# Editing a minibinder against a Saccharopolyspora NUDIX domain-containing protein

Target, the NUDIX domain-containing protein: MSHIQVMLRCSVVVFFNDRVLLLRRRDQNDWALPGGTPRPGEDLLACVHRELREETGMLIDPGTCALIVETVHPHHERLIDLVFRSPERPAGQPRSSEDGLRPELVPLNALDGLEMHPPVATHLKILHAQPHPCAPTYVRYDWSETTPTPT

Starting binder: MSQQEFNAKLLLKLLKQLLKQYKASGGDPDYKATLIALIKFMRDNFPADFEEMKKKIKEVDEISKEVEKS

Computed backbone of the complex, before any changes:
Amino acid sequence: MSHIQVMLRCSVVVFFNDRVLLLRRRDQNDWALPGGTPRPGEDLLACVHRELREETGMLIDPGTCALIVETVHPHHERLIDLVFRSPERPAGQPRSSEDGLRPELVPLNALDGLEMHPPVATHLKILHAQPHPCAPTYVRYDWSETTPTPT
Amino acid sequence: MSQQEFNAKLLLKLLKQLLKQYKASGGDPDYKATLIALIKFMRDNFPADFEEMKKKIKEVDEISKEVEKS
């Protein structure tokens, strides 16, 4: 009998022209979308809105779900990352960060050089090219046991 | 409430929202493909919550039957 543990995250895509808002972890090649785990009593939109404010200082409408990313972890664990796409087109710079997280605006044409978790660079480029909300895409990745690549 | 019960409730809310969008789209196959994937995930990882939803929502039951046949 399988005892599957599901871990849930909510994240958000915010485009600044031809750049996307990412978090760089510990000044390394370790990148993620802004996001986190819903707190008790918090719905998905509230979670994304709070994480954006805490991690980047931005108050932005998270929009609607655009990607559902399942990562199959070892030992009967599954991560589901619910990726929202903001309809807003902000200008300027993100203004705050938590220790060890640096918000950066990364050009779309630079994404392939990043170690991003989850590895959604291709999906971000597709979303950027779509002017209207579309059906979310469901993708599944198997867990890689590789450590982050040193740079 | 346990973390797994809370996670199931949030994912079921998302599934309901996707169903609403699928209906509003007139049956867009891209929405249906994502619904099928999420329904399979819920069936496999949250079977009790999934069975309750199947009883309450005709479209979940209908799509589930299509999944079983494929």

All structures and binding effects described here come from computation, not from experiment.

## Round 1

The starting binder, our first reference, receives two edits: Asn7 to Ile and Ala33 to Glu. Asn7, in helix 1, hydrogen-bonds to the backbone of target Val6 and rests against target Leu8. Ala33, in helix 2, has no steady contact.

The result is a predicted gain, and both edits enter the reference. Ile7 gives up the hydrogen bond and lies against both Val6 and Leu8, while Glu33 stays off the target. A nonpolar side chain plausibly suits these greasy strand residues, but neither edit can be credited alone.

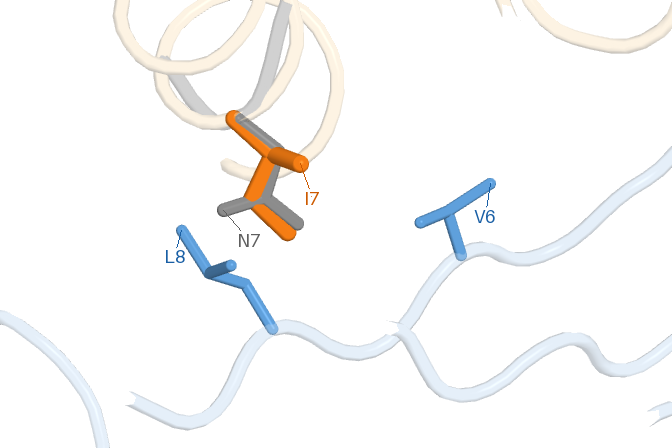
Asn7 to Ile beside target Val6 and Leu8, with the old side chain gray, the new one orange and target residues blue. Here and below, any dashes link polar atoms that lie close in one sampled model; a bond that most other predictions lack is treated as absent in the text.

## Round 2

In helix 1, Gln4 goes to Arg and Leu10 to Phe. Gln4 touches target Gln5 and hydrogen-bonds to the Val6 backbone; Leu10 sits among target Leu8, Pro38 and Leu44.

This variant ranks far lower. Arg4 bonds to the backbone of target Ile4 instead. Phe10 additionally reaches target Cys10, Asp43 and Leu82, but binder Leu11 loses Leu82. The ring may be too bulky, displacing its neighbor even as it adds contacts.

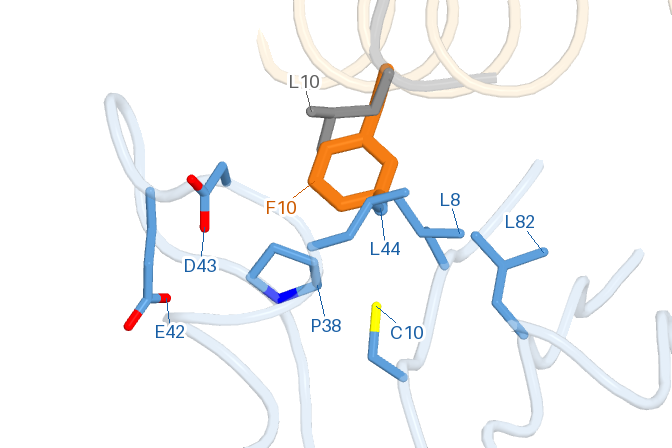
Leu10 to Phe among target Leu8, Cys10, Pro38, Asp43, Leu44 and Leu82.

## Round 3

The edits are Gln4 to Asn, shortening the side chain that reaches target Gln5 and Val6, and Ala37 to Arg, where helix 2 meets target Tyr138.

The ranking is about level, so the reference stays. Asn4 only grazes target Ile4, and Arg37 still lies against Tyr138. The Gln4 hydrogen bond appears dispensable, which points suspicion for round 2 toward Phe10.

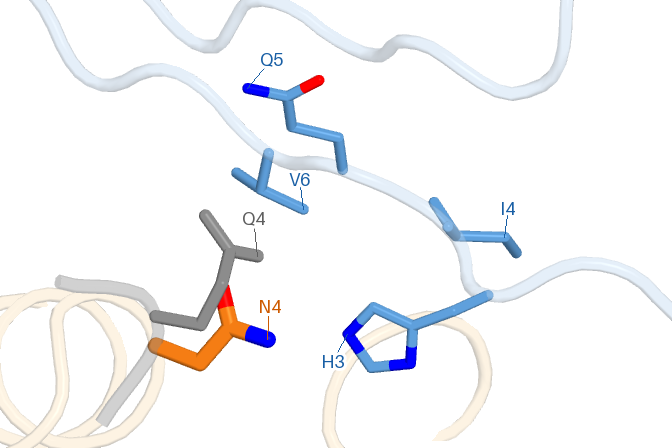
Gln4 to Asn near target His3, Ile4, Gln5 and Val6.

## Round 4

Next come Leu14 to Asp and Thr34 to Asn. Leu14, in helix 1, contacts target Cys65 and Leu82. Thr34, in helix 2, leans on target Pro136 and hydrogen-bonds to its backbone.

A large predicted loss follows, and the binder cannot be placed reliably. Burying a charge on a nonpolar patch is probably costly, and Asn may fail to reproduce the threonine's fit.

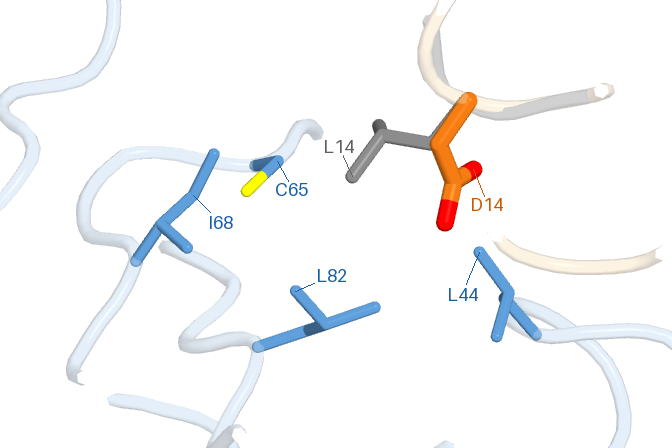
Leu14 to Asp, overlaid on the reference pose, with target Leu44, Cys65, Ile68 and Leu82.

## Round 5

Two helix 1 side chains shrink, Ile7 to Val and Leu18 to Gly. Ile7 covers target Val6 and Leu8, and Leu18 touches target Pro136.

The design ranks much lower, with no trustworthy bound arrangement. Valine removes only one carbon, whereas glycine removes a whole side chain and tends to destabilize helices. Gly18 is therefore the likelier cause.

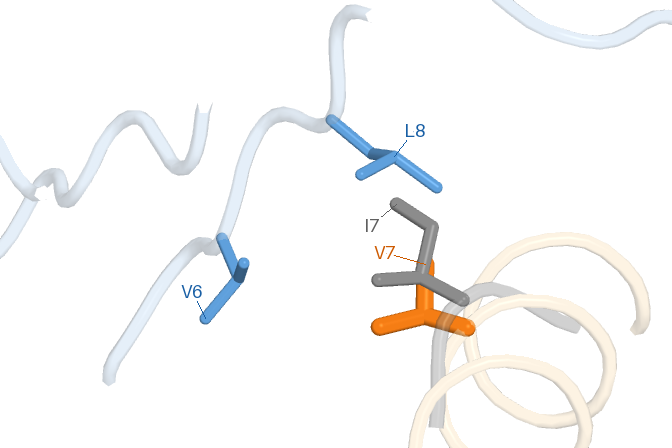
Ile7 to Val, overlaid on the reference pose, beside target Val6 and Leu8.

## Round 6

This round changes Phe6 to Gln and Asp30 to Glu. Phe6, in helix 1, lies along the target loop of Pro38, Arg39 and Pro40. Asp30, in helix 2, brushes target Ala135.

Predicted binding is essentially unchanged, and neither edit is kept. Gln6 hydrogen-bonds to the Arg39 backbone, and Glu30 lightly touches Ala135 and Pro136. A polar bond to this loop can apparently stand in for aromatic packing.

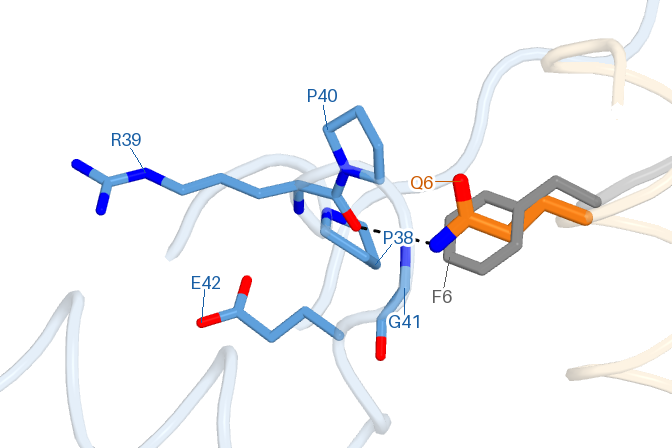
Phe6 to Gln against the target loop from Pro38 to Glu42.

## Round 7

Each of two rings gains a hydroxyl: Phe6 to Tyr, at target Pro38 to Pro40, and Phe50 to Tyr, in a binder loop without steady target contact.

The variant ranks alongside the reference, which stands. Tyr6 touches target Gly41 and hydrogen-bonds to the backbones of Gly41 and Glu42. Tyr50 remains uninvolved, and binder Leu38 picks up target Tyr138. The new bonds may merely replace bonds to water.

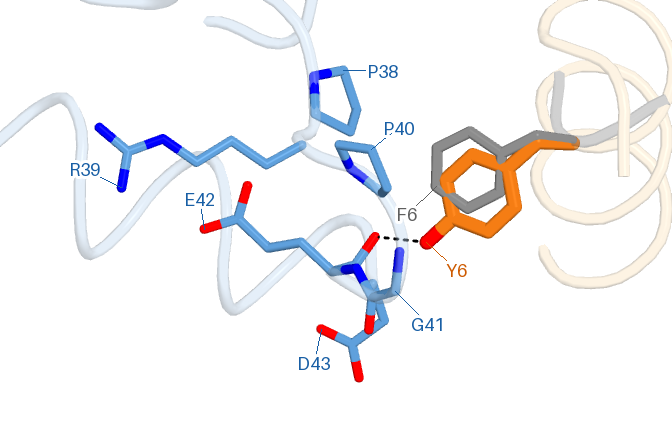
Phe6 to Tyr along the target loop from Pro38 to Asp43.

## Round 8

Ile7 to Leu is paired with Phe41 to Ala. Ile7 contacts target Val6 and Leu8, while Phe41, in helix 2, nestles among target Val6, Glu70, Arg78 and Ile80.

The predicted loss is large. Leu7 retains only Leu8, and Ala41 touches just target Tyr138. Binder Leu11 and Asn45 acquire target Leu8 and Arg78, respectively. Removing the ring probably leaves a hollow that these adjustments cannot fill.

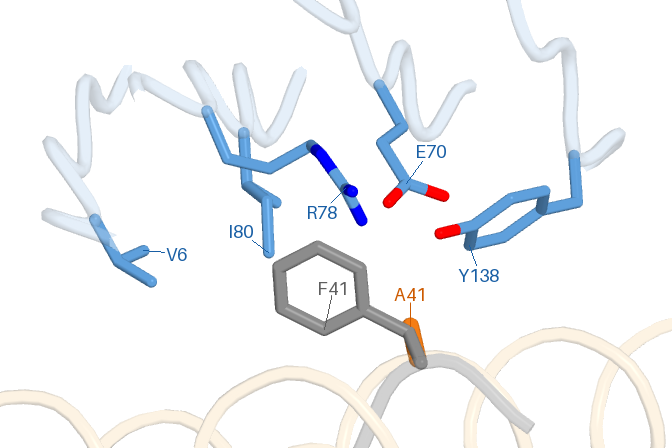
Phe41 to Ala with target Val6, Glu70, Arg78, Ile80 and Tyr138.

## Round 9

Early in helix 1, the edits are Gln3 to His and Ile7 to Phe. Gln3 skims target Gln5, and Ile7 rests on target Val6 and Leu8.

The ranking hardly moves, and the reference is retained. His3 makes no lasting contact, while Phe7 meets target Leu8 and Thr37. Position 7 seems to have room for varied shapes.

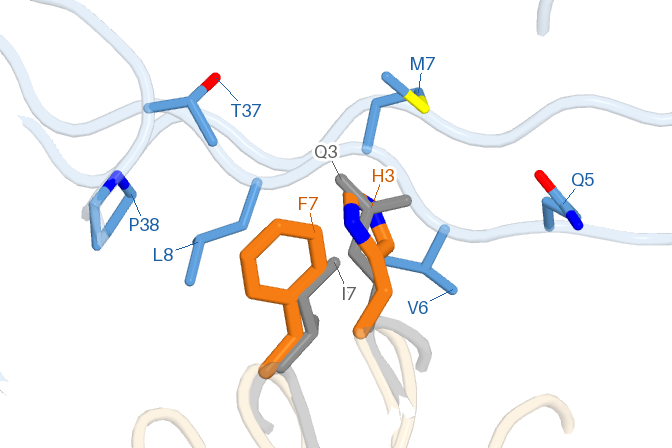
Ile7 to Phe and Gln3 to His near target Gln5, Val6, Leu8 and Thr37.

## Round 10

Here Leu18 goes to Gln and Tyr31 to Leu. Both original residues touch target Pro136, and Tyr31, from helix 2, also covers target Ala135.

The pair ranks far below the reference. Gln18 still reaches Pro136, but Leu31 keeps only Ala135; binder Leu38 gains target Ile68. Aromatic rings stack well on proline, so losing the tyrosine while making position 18 polar probably weakens the hold on this loop.

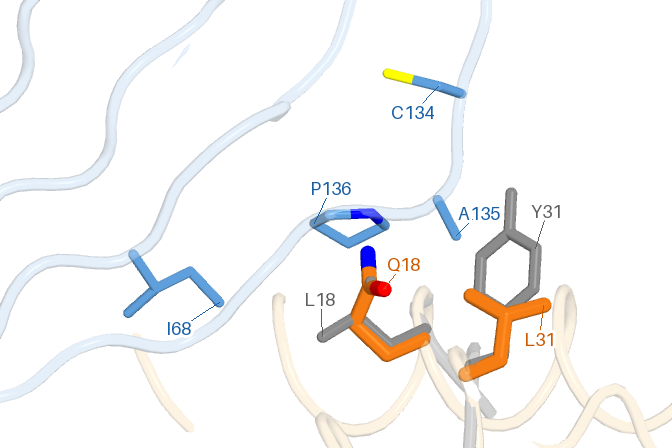
Tyr31 to Leu and Leu18 to Gln around target Ile68, Ala135 and Pro136.

## Round 11

The edits Ala37 to Trp and Phe46 to Trp alter residues that contact target Tyr138 and Val6, respectively. Phe46 lies in the loop after helix 2.

The outcome is a predicted loss. Trp37 touches target Ile68, Ile80 and Tyr138 and hydrogen-bonds to the last. Trp46 keeps Val6, and binder Leu10 adds target Asp43. The added contacts do not explain the loss, though either rigid ring could strain the fit.

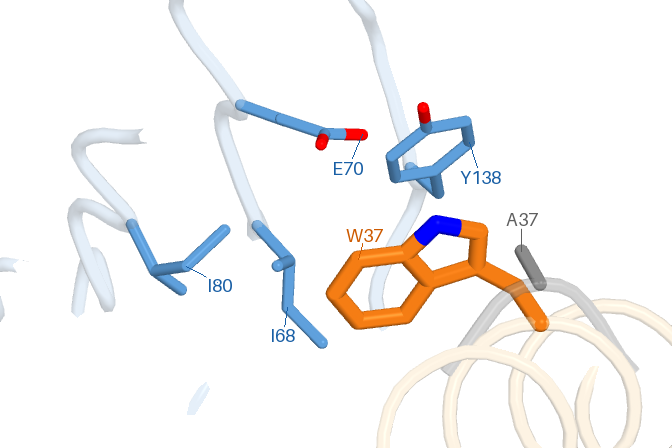
Ala37 to Trp among target Ile68, Glu70, Ile80 and Tyr138.

## Round 12

Two neighbors that both touch target Val6 are edited: Asn45 to Leu, at the end of helix 2, and Phe46 to Asn.

This design ranks lower. Leu45 contacts target Ile4 and Val6, while Asn46 leaves Val6 to touch and hydrogen-bond with target His3. Binder Leu38 gains target Tyr138. A bond near the target's chain end may be poor compensation for aromatic cover over Val6.

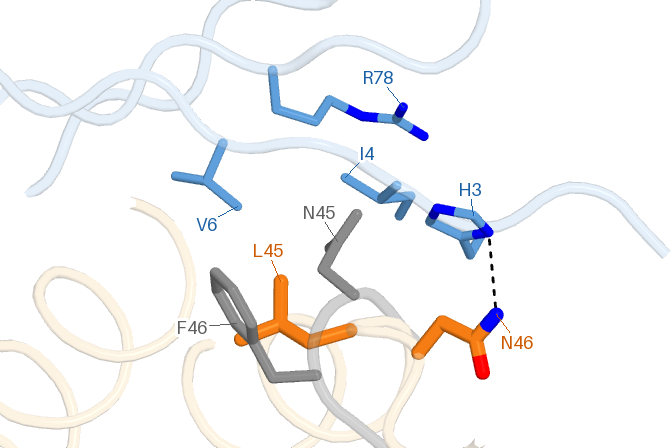
Asn45 to Leu and Phe46 to Asn with target His3, Ile4, Val6 and Arg78.

## Round 13

Leu18 to Tyr accompanies Ala37 to Met. The original side chains meet target Pro136 and Tyr138, respectively.

Together they give a predicted loss. Both contacts survive, Tyr18 adds target Ile68, and binder Phe6 adds target Gly41. Since the long Arg37 was tolerated in round 3, crowding by Tyr18 is the more plausible explanation.

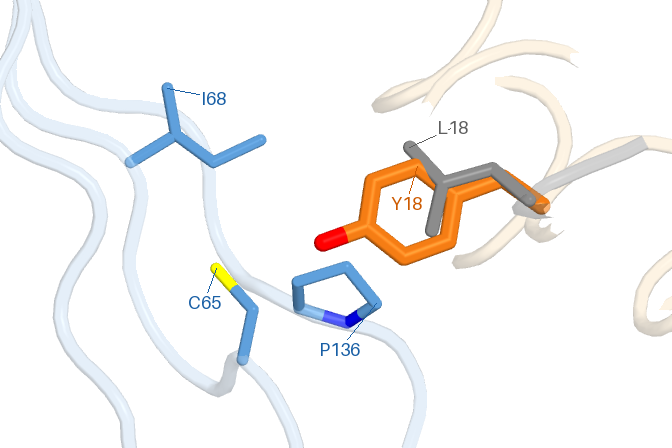
Leu18 to Tyr beside target Cys65, Ile68 and Pro136.

## Round 14

The edits are Phe50 to His, in the loop after helix 2, and Val67 to Ile, in helix 3. Neither original residue steadily touches the target.

The variant ranks higher and becomes the reference, carrying both edits forward. The new residues also stay off the target, and binder Asn45 loses target Val6. Contacts cannot account for the gain; an effect on the binder's own fold is possible.

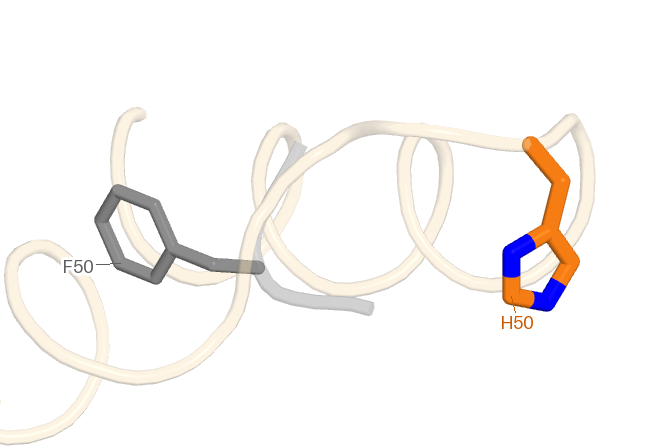
Phe50 to His, with the earlier binder overlaid on the variant's pose and no target residue near enough to draw.

## Round 15

Ile7 to Asn restores the starting residue opposite target Val6 and Leu8. With it comes Glu33 to Pro, at a helix 2 position without steady contact.

No clear predicted change results, so the reference holds. Asn7 recovers its Val6 backbone bond and touches Leu8, while Pro33 stays clear of the target. Binder Leu14 gains target Cys65, and Thr34 gains target Tyr138. Proline may be tolerated because it falls early in the helix.

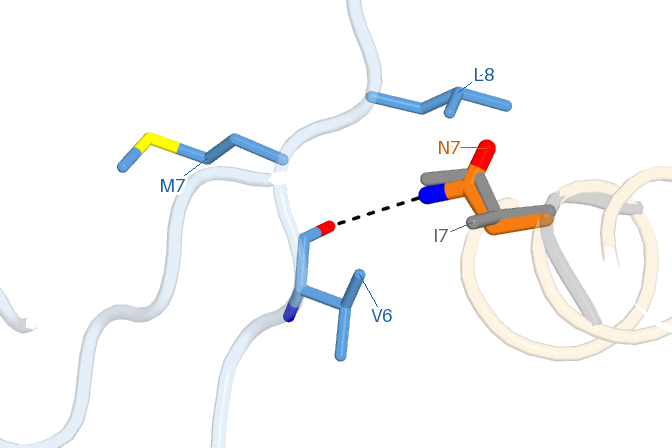
Ile7 to Asn alongside target Val6, Met7 and Leu8.

## Round 16

Ile7 to Asn, facing target Val6 and Leu8, is now combined with Leu35 to Ile. Leu35, in helix 2, has no steady target contact.

The ranking is again about even, and the edits are set aside. Asn7 makes the same contacts as in round 15, Ile35 makes none, and binder Leu14 again gains target Cys65. Asn and Ile look nearly interchangeable here, which cautions against attributing round 1 to Ile7 alone.

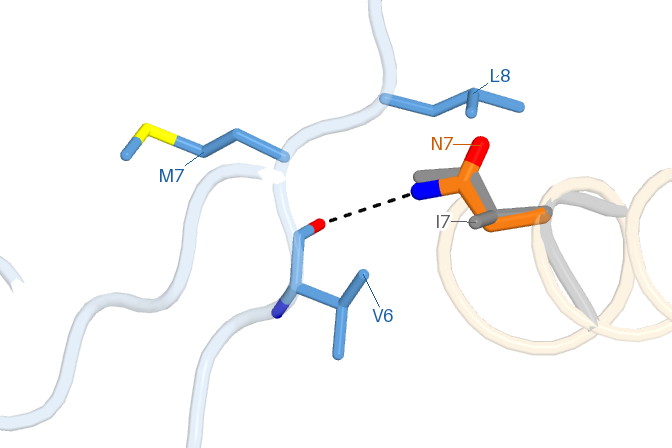
Ile7 to Asn with target Val6, Met7 and Leu8.

## Round 17

Helix 2 receives Leu38 to Arg and Asn45 to Phe. Leu38 lightly touches target Ile80 and Tyr138, and Asn45 rests on target Ile4.

The predicted loss is large, and no dependable pose emerges. Arg38 may force a charge into nonpolar surroundings, or Phe45 may crowd the interface; the two effects cannot be separated.

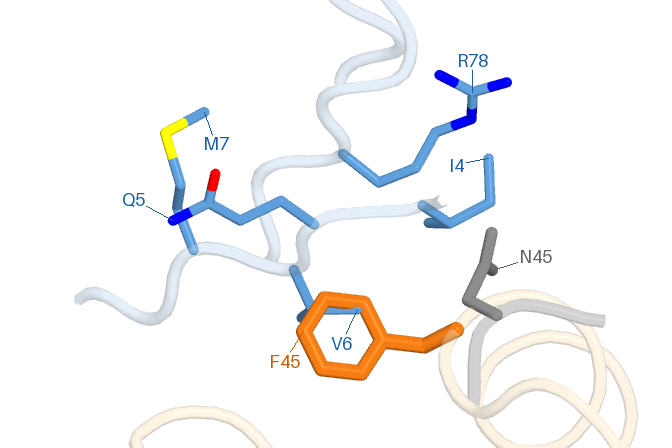
Asn45 to Phe, overlaid on the reference pose, near target Ile4, Val6 and Arg78.

## What the predictions favor

The best design is the reference from round 14, carrying Asn7 to Ile, Ala33 to Glu, Phe50 to His and Val67 to Ile. It ranks far higher than the start, and its interface is predicted with confidence.

Final binder: MSQQEFIAKLLLKLLKQLLKQYKASGGDPDYKETLIALIKFMRDNFPADHEEMKKKIKEVDEISKEIEKS

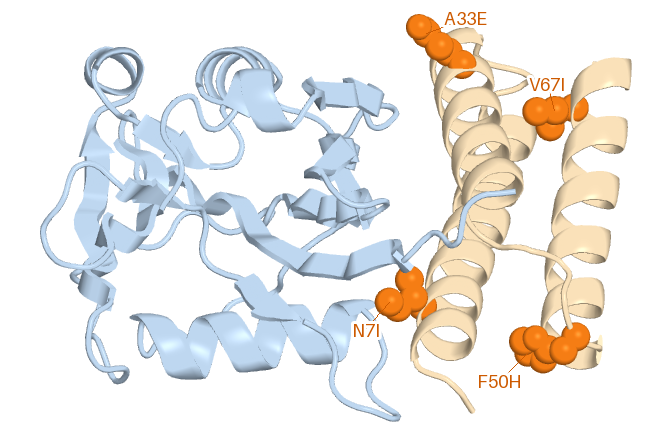
The final complex, with the target pale blue, the binder pale orange and side chains that differ from the start as orange spheres.

The predictions favor a largely nonpolar face built from helices 1 and 2, although paired edits leave each residue's share uncertain. Binder leucines 10, 11 and 14 cover target Leu8, Pro38, Leu44, Ile80 and Leu82. Leu18 and Tyr31 supply aliphatic and aromatic cover for target Pro136, while Thr34 bonds to its backbone. Phe41 fills the space among target Val6, Glu70, Arg78 and Ile80, supported by the ring of Phe46 on Val6.

Other binder positions are more permissive. Position 4 accepts Gln or Asn, position 6 Phe, Tyr or Gln, position 7 Ile, Asn or Phe, and position 37 Ala or Arg.

The predictions disfavor designs that put charge at 14 or 38, remove the rings at 31, 41 or 46, replace Leu18, or add bulky rings at 10, 37 or 45. Extra contacts alone do not ensure a predicted gain, and positions away from the target deserve attention once the nonpolar face fits.